Designing an antibody Fv against an HTH cro/C1-type domain-containing protein

The site on this Bacillota HTH cro/C1-type domain-containing protein posed a problem of polar chemistry. It was largely helical and rich in amide and charged side chains, with only a few hydrophobic ones among them. Polar groups give up water when buried, so a binder has to replace their hydrogen bonds while also fitting the nonpolar surface between them.

Target sequence: MKTITQELLDGLKNADDIKAFLDLHEQDFLSQSLIDYLNELMNEKNITVAQVAKNSGIGEYVYKIFNGERNAKRDTLVAISFGMHLTFEETQLLLRIAKFAILDSRDRRDGIIIYALTHGLSIFECDDLLNNDNLITLV

Starting heavy-chain (VH) and light-chain (VL) sequences: VH: EVQLVESGGGLVQPGGSLRLSCAASGYIKSYFNINWVRQAPGKGLEWMGWIYIGNGKTIYADSVKGRFTFSLDTSKSTAYLQMNSLRAEDTAVYYCARSSQIKGMDYWGQGTLVTVSS VL: DIQMTQSPSSLSASVGDRVTITCKASQNIDMGLAWYQQKPGKAPKALIYSASYLQSGVPYRFSGSGSGTDFTLTISSLQPEDFATYYCQQQFDNLLTFGQGTKVEIK

Here is the predicted structure of the unmutated complex.
Amino acid sequence: MKTITQELLDGLKNADDIKAFLDLHEQDFLSQSLIDYLNELMNEKNITVAQVAKNSGIGEYVYKIFNGERNAKRDTLVAISFGMHLTFEETQLLLRIAKFAILDSRDRRDGIIIYALTHGLSIFECDDLLNNDNLITLV
Amino acid sequence: EVQLVESGGGLVQPGGSLRLSCAASGYIKSYFNINWVRQAPGKGLEWMGWIYIGNGKTIYADSVKGRFTFSLDTSKSTAYLQMNSLRAEDTAVYYCARSSQIKGMDYWGQGTLVTVSS
Amino acid sequence: DIQMTQSPSSLSASVGDRVTITCKASQNIDMGLAWYQQKPGKAPKALIYSASYLQSGVPYRFSGSGSGTDFTLTISSLQPEDFATYYCQQQFDNLLTFGQGTKVEIK
């Protein structure tokens, strides 16, 4: 099964007219803002900004990010991923939309974060694992 | 400009049914919800529930669960409220409102009056 | 359900007065609170979301504050067009609930 990314890549390699290709595939491109994706996730997860703030360990800074008042750093988006109970795949897309390096299983710190996400650990439990391994915590 | 227009209100007898429409125009993305809020004469606002535009998922307030159903026709940019087994206490102005999880109910329709009496 | 209790139920004030309306939640709702204004015969208008963020086009004389269980809407200098009923509404869970309303009347 081809992903939309693979179909776009194949199409771009073979396209004769870039403008025609862009117009044909407009809905396939990532045009979604970080804020739009966060809204979608909250509706799909049945979770509110206030609940994300309580669960993420970064407090009222969440409201500034969700309001668009502040840009999130990578670790802040990872904290939000825990606060929203995101899957690994949802977290990777969140990071990609925000133009950060996605979580890399070959990176020791990211590996601990992936483990914590996929085992349903809280941000605080994840930070305990990071701290026990002498790595910089998320919060 | 975002606009929401309710229609379908009127007089109906107890035990009857009525369908309200909420026609939406302007900036409406799949991550918005359409809320239904009612206000009995001289009373406060009562949230009835919402329908998520992205996938049609619904949440109902306990007061309307089982008797009222939300639906969408995305091709017409319209949300519907089906009300069944109507009672006198359902007499109210019915509003629809667009919301996002971040900004809440930022745009409201003008409301449509439903009167339930014999 | 999360219950929202407003105080006072009504108040009388003069143009230019500083008006304060409070809203208390039955549990900690963090900053998950909105404020709405409704004039007689009109639909509600959104004023504030997430406790303190003004909706687009809302005059700066309106402000919101608070977190947890105790919240305040303040009108710094009441104008003739501000005579209305004000509602708080929790945004903490997806079973939204309104306060009972506070009517602001001209003295």

All structures and binding effects here were computed and are presumably reasonable guesses, but none was measured. Numbering runs sequentially along each chain. Binder residues carry a heavy-chain or light-chain label, and unlabelled residues belong to the target.

In the starting model, the heavy chain lay along the helix bearing D36, N39, M42 and N43 and reached across to F66. The light chain covered the stretch from N46 to K54, along with Y63, N67 and E69. Each trial mutated the incumbent, the best design up to that point.

Trial 1. The predicted effect of heavy-chain Y31Q on binding was neutral. This CDR-H1 tyrosine had hydrogen-bonded to D36 and lain against D36, N39 and E40, with a backbone hydrogen bond to N43. Glutamine kept all of this except the E40 contact. Heavy-chain K29 lost its salt bridge to D36, while heavy-chain Y27 and S30 gained hydrogen bonds to D36 and E40, respectively. The loop seemed to have traded one polar arrangement for an equivalent one, and the tyrosine stayed.

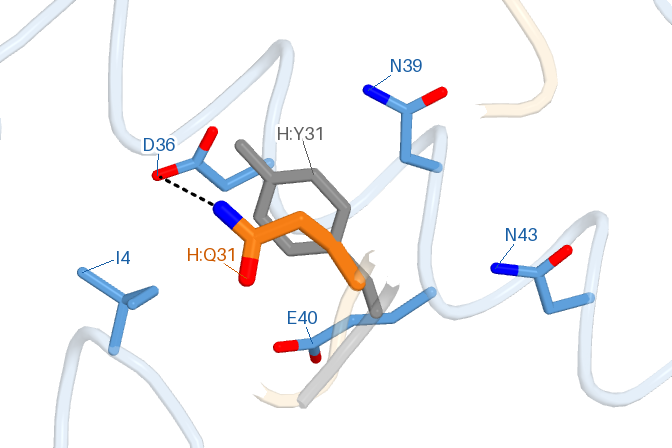
Heavy-chain Y31Q near target I4, D36, N39, E40 and N43, with the old binder laid onto the new pose, the old side chain gray, the new one orange and target residues blue. Throughout, dashed lines are the polar contacts of just the one model drawn; the discussion ignores those that don't recur across predictions.

Trial 2. The complex bearing light-chain Q91S was predicted to be tighter than the incumbent's. The CDR-L3 glutamine had only grazed T48 and A50, and serine only grazed T48. Elsewhere, heavy-chain I102 gained a backbone hydrogen bond to N39, and light-chain Y53 lost its bond to E69. Direct contacts explained little, although a smaller side chain may have let the neighboring loops settle. This variant became the incumbent.

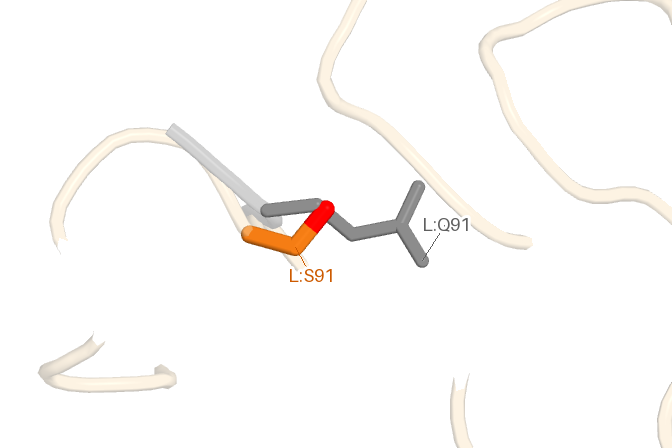
Light-chain Q91S, with no target residue close enough to be drawn.

Trial 3. In the variant with light-chain Y49K, Y53R, D93E and N94G, the modelled interaction was greatly weakened. Light-chain Y49, in the framework, and Y53, in CDR-L2, had rested against N67, with the latter also touching Y63. In CDR-L3, light-chain N94 had hydrogen-bonded to N46, while light-chain D93 hardly reached the target. The variant could not be placed reliably, so its new contacts were unknown. Exchanging aromatic rings for flexible cations was a plausible cost, but no single mutation could be blamed. The set was discarded.

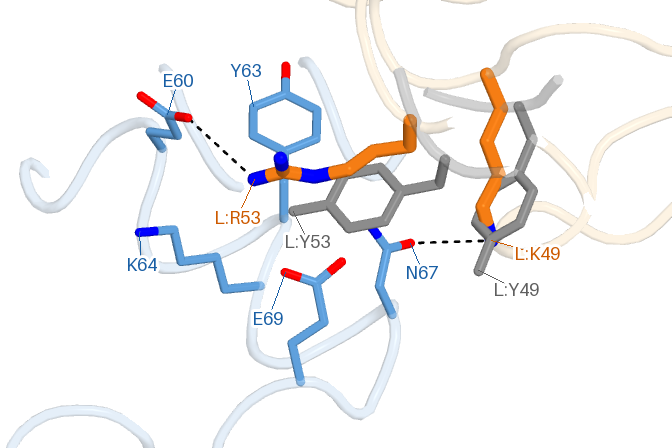
Light-chain Y53R and Y49K with target E60, Y63, K64, N67 and E69.

Trial 4. The computed outcome of light-chain F92Y was no real change in binding. Both rings lay against A50 and Q51, and the backbone hydrogen bonds from this CDR-L3 position to T48 and Q51 persisted. Contact with K54 dropped out, while light-chain Y53 regained its bond to E69. The added hydroxyl found no partner, which probably explained its indifference. The incumbent was unchanged.

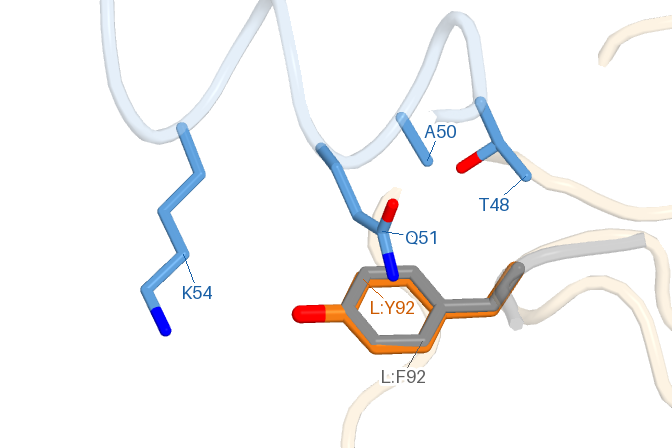
Light-chain F92Y beside target T48, A50, Q51 and K54, with the old binder laid onto the new pose.

Trial 5. With heavy-chain Q101P, the predicted affinity rose. The CDR-H3 glutamine had touched M42 and N43 and made hydrogen bonds to N43 and, through its backbone, N39. Proline gave up those bonds and nestled against N39, M42 and N43. Heavy-chain Y52 also gained contact with E44, and light-chain Y53 bonded to E69. Proline restricts the backbone and offers a compact nonpolar ring, so a stiffer loop and a snug fit beside the methionine may have outweighed the lost bonds. The mutation joined light-chain Q91S in the incumbent.

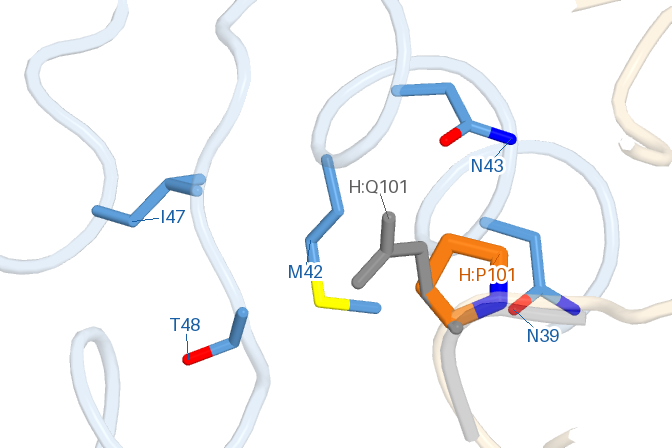
Heavy-chain Q101P with target N39, M42, N43, I47 and T48.

Trial 6. Heavy-chain Y31R, I59R and P101D, together with light-chain S50T, had a strongly negative predicted effect. Heavy-chain R31 only brushed N39, giving up the tyrosine's hold on the helix, and heavy-chain D101 made only glancing contacts where proline had fitted closely. Heavy-chain position 59 remained marginal near N46, and light-chain position 50 still touched Y63. Heavy-chain N33 and Y52 lost their bonds to N43 and E44, respectively. A carboxylate near hydrophobic M42, V49 and F66 was probably costly, though its share could not be separated. None of these mutations was kept.

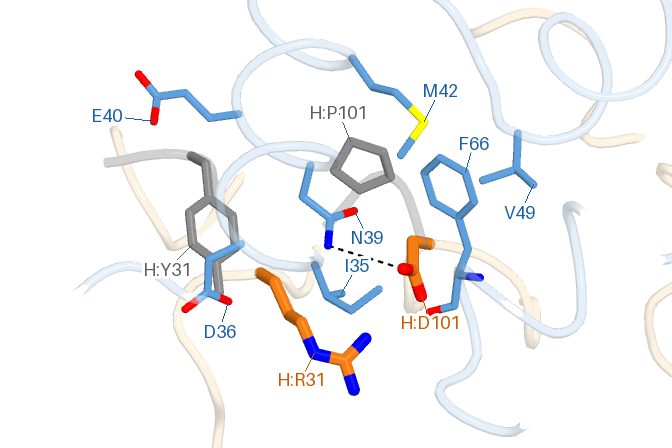
Heavy-chain P101D and Y31R with target I35, D36, N39, E40, M42, V49 and F66.

Trial 7. With light-chain S50T alone, the complex was likely looser than the incumbent's, according to the model. Serine and threonine at this CDR-L2 position both touched Y63, but light-chain M31 lost its backbone hydrogen bond to that tyrosine. The extra methyl group may have nudged the target's ring out of position. The loss was smaller than in trial 6, suggesting that the heavy-chain mutations had also contributed there. Serine was retained.

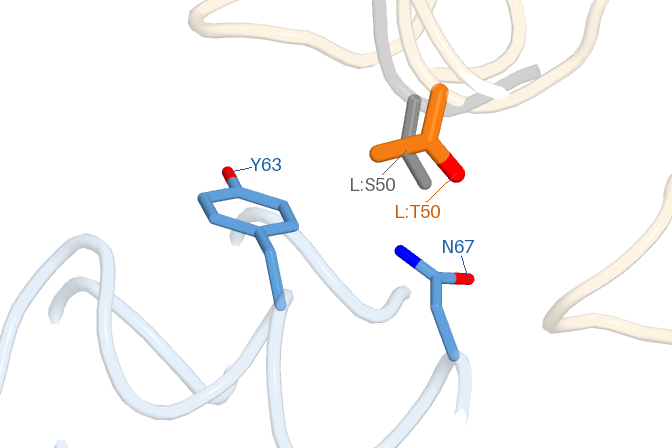
Light-chain S50T with target Y63 and N67.

Trial 8. In the heavy-chain I102L variant, the predicted interaction was weakened. The CDR-H3 isoleucine had fitted against N39, M42 and F66. Leucine kept the backbone hydrogen bond to N39, but its side chain lay against F66 alone. New contacts from light-chain Y49 to N67 and light-chain Y53 to E69 did not compensate. Because these isomers differ in where they branch, the result suggested that shape mattered on this hydrophobic patch. Isoleucine stayed.

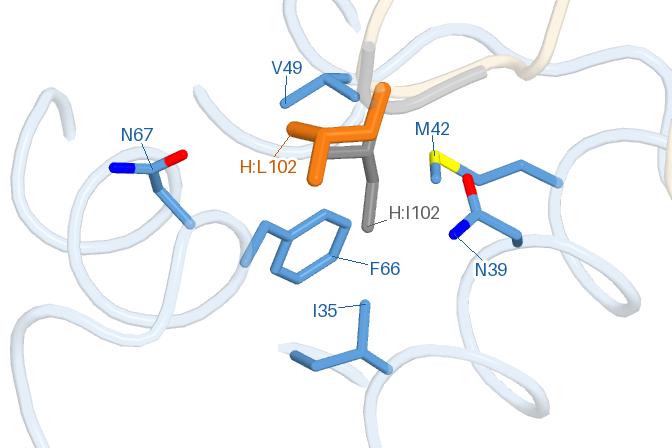
Heavy-chain I102L with target I35, N39, M42, V49, F66 and N67.

Trial 9. The outcome of heavy-chain N33Y was a large predicted loss of binding. Like the CDR-H1 asparagine, tyrosine hydrogen-bonded to N43, and it added close contact with that residue. However, heavy-chain P101 lost touch with N43, and heavy-chain Y52 lost both its contact and its bond with E44. The ring apparently crowded its neighbors in a space suited to a small side chain. The mutation was dropped.

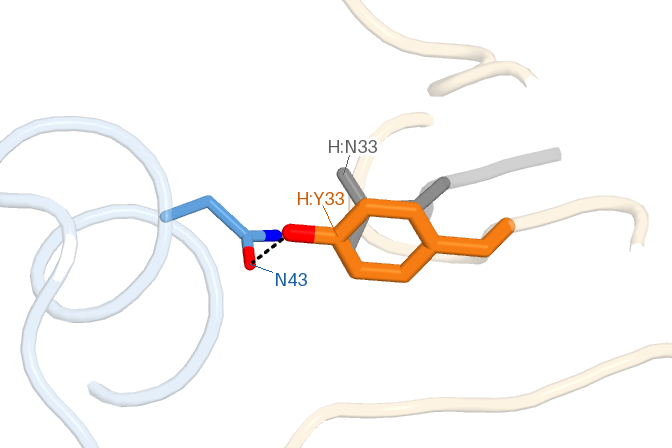
Heavy-chain N33Y with target N43.

Trial 10. With heavy-chain I102Y and light-chain D30E, F92L and N94L, the computed affinity fell sharply. Heavy-chain Y102 reached V49, F66 and N67 and bonded to the backbone of Y63 and N67, but no longer lay against N39 or M42. In CDR-L1, light-chain E30 touched A50 and gave up the aspartate's bond to Y63, which light-chain M31 also stopped bonding. Light-chain L92 lost the ring's contacts with A50 and Q51, and light-chain L94 could touch N46 but had no polar group to bond with it. The damage was too widespread to assign to one mutation, and the incumbent stood.

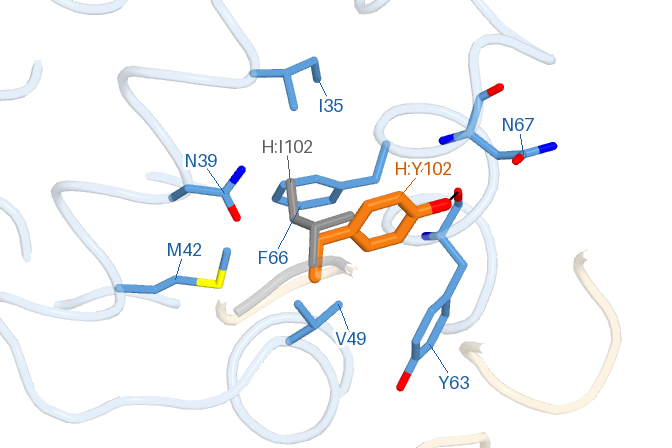
Heavy-chain I102Y with target I35, N39, M42, V49, Y63, F66 and N67.

Trial 11. The modelled effect of light-chain S50P on binding was negative. Proline still touched Y63, but light-chain Y49 lost contact with N67 and light-chain Y53 lost its bond to E69, despite small gains in packing elsewhere. Proline may have distorted CDR-L2. Both it and threonine are bulkier than serine, so limited room beside Y63 would fit both results. Serine again stayed.

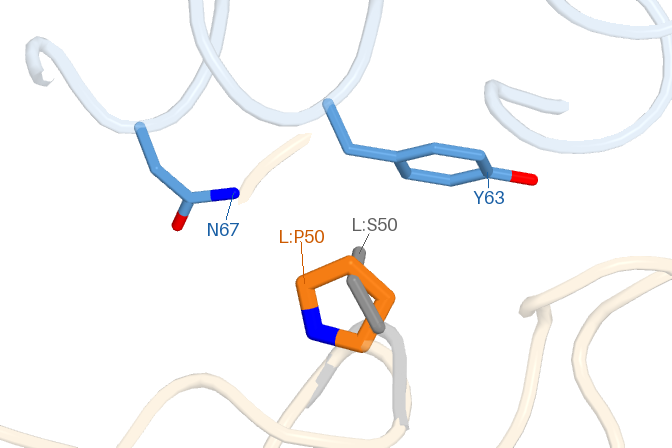
Light-chain S50P near target Y63 and N67, with the old binder laid onto the new pose.

Trial 12. The complex bearing heavy-chain Y27K and K57R and light-chain D30Y and F92Y was expected to be tighter than the incumbent's. Light-chain Y30 exchanged the aspartate's hydrogen bond to Y63 for broad contact with A50, A53, K54 and Y63, while light-chain G32 gained a backbone bond to Y63. In CDR-H2, heavy-chain R57 bonded to the backbone of N43 and lay against N46, where lysine had scarcely reached. Heavy-chain K27 made no lasting contact, and light-chain Y92 stayed against A50 and Q51 but lost its backbone bond to the latter. Since light-chain F92Y had been neutral alone, the ring at light-chain 30 and the new arginine were plausible contributors, though neither was isolated. All four mutations entered the incumbent.

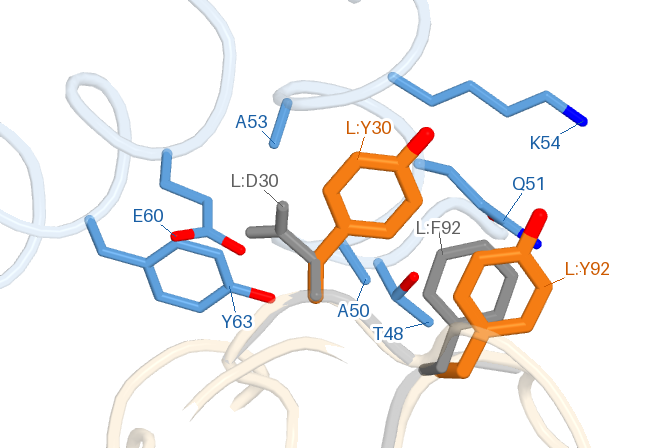
Light-chain F92Y and D30Y with target T48, A50, Q51, A53, K54, E60 and Y63, with the old binder laid onto the new pose.

Trial 13. In the variant with heavy-chain I28R, Y52K and I102L and light-chain Y30D, the computed interaction was weakened. Heavy-chain L102 again lost the packing against N39 and M42, and light-chain D30 recovered its bond to Y63 while abandoning A50, A53 and K54. Heavy-chain K52 traded E44 for bonds to N46 and the backbone of N43, which heavy-chain R57 no longer bonded. Heavy-chain position 28 remained out of steady contact. The leucine had been unfavorable alone, so the others' effects were uncertain. The set was rejected.

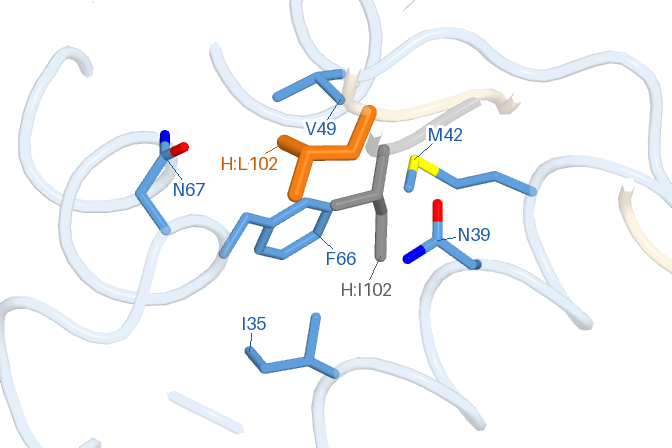
Heavy-chain I102L with target I35, N39, M42, V49, F66 and N67.

Trial 14. The predicted outcome of heavy-chain K27R and Y52G with light-chain G32S and Y49M was no real change in binding. Heavy-chain G52 and light-chain M49 lost the tyrosines' contacts, and heavy-chain R27, like lysine, made none that lasted. Light-chain S32 bonded to Y63 through its side chain, where glycine had used its backbone. Heavy-chain Y31 and N33 lost their bonds to N43, although heavy-chain K29 and Y31 gained packing against D36 and N43, respectively. The contacts did not explain why so much loss was tolerated. The incumbent remained.

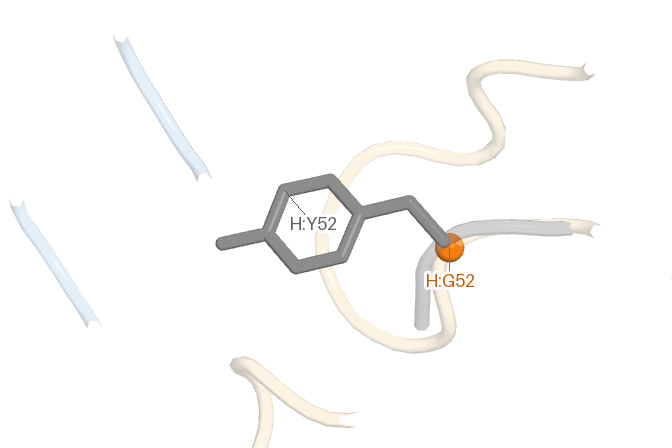
Heavy-chain Y52G, with the old binder laid onto the new pose and no target residue close enough to be drawn.

Trial 15. With light-chain D93E, the predicted affinity stayed about where it was. Both acids only skimmed T48 and Q51, so the extra methylene apparently reached nothing useful. This also made it an unlikely sole cause of the loss in trial 3. Aspartate was kept.

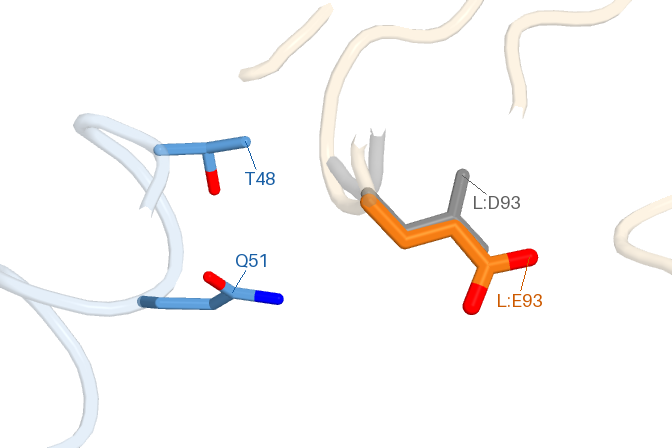
Light-chain D93E with target T48 and Q51.

The best design was the incumbent from trial 12, carrying heavy-chain Y27K, K57R and Q101P and light-chain D30Y, Q91S and F92Y. It was predicted to bind far better than the starting design, with a confidently modelled interface.

Final sequences: VH: EVQLVESGGGLVQPGGSLRLSCAASGKIKSYFNINWVRQAPGKGLEWMGWIYIGNGRTIYADSVKGRFTFSLDTSKSTAYLQMNSLRAEDTAVYYCARSSPIKGMDYWGQGTLVTVSS VL: DIQMTQSPSSLSASVGDRVTITCKASQNIYMGLAWYQQKPGKAPKALIYSASYLQSGVPYRFSGSGSGTDFTLTISSLQPEDFATYYCQQSYDNLLTFGQGTKVEIK

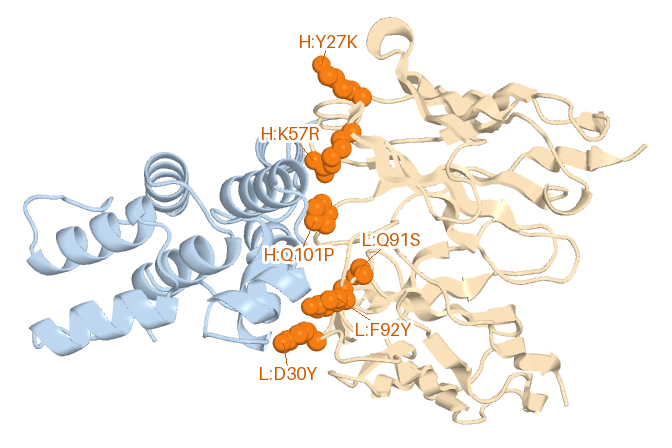
The whole final complex, with the target pale blue, the binder pale orange and side chains that differ from the start as orange spheres.

The predictions favored compact nonpolar side chains over N39, M42 and F66, namely proline at heavy-chain 101 and isoleucine at heavy-chain 102. Around D36 and N43, they favored a hydrogen-bonding tyrosine or glutamine at heavy-chain 31 and a small asparagine at heavy-chain 33. On the light chain, they favored serine at 50 beside Y63, serine at 91, and either phenylalanine or tyrosine at 92 against A50 and Q51. Tyrosine at light-chain 30 and arginine at heavy-chain 57 were supported only as part of a group.

The clearest changes to avoid were a ring at heavy-chain 33, leucine at heavy-chain 102, and threonine or proline at light-chain 50. Less certainly, the predictions argued against charge at heavy-chain 101 or in place of the light-chain tyrosines beside N67. Although the site was polar, close fit seemed to matter more than added hydrogen bonds.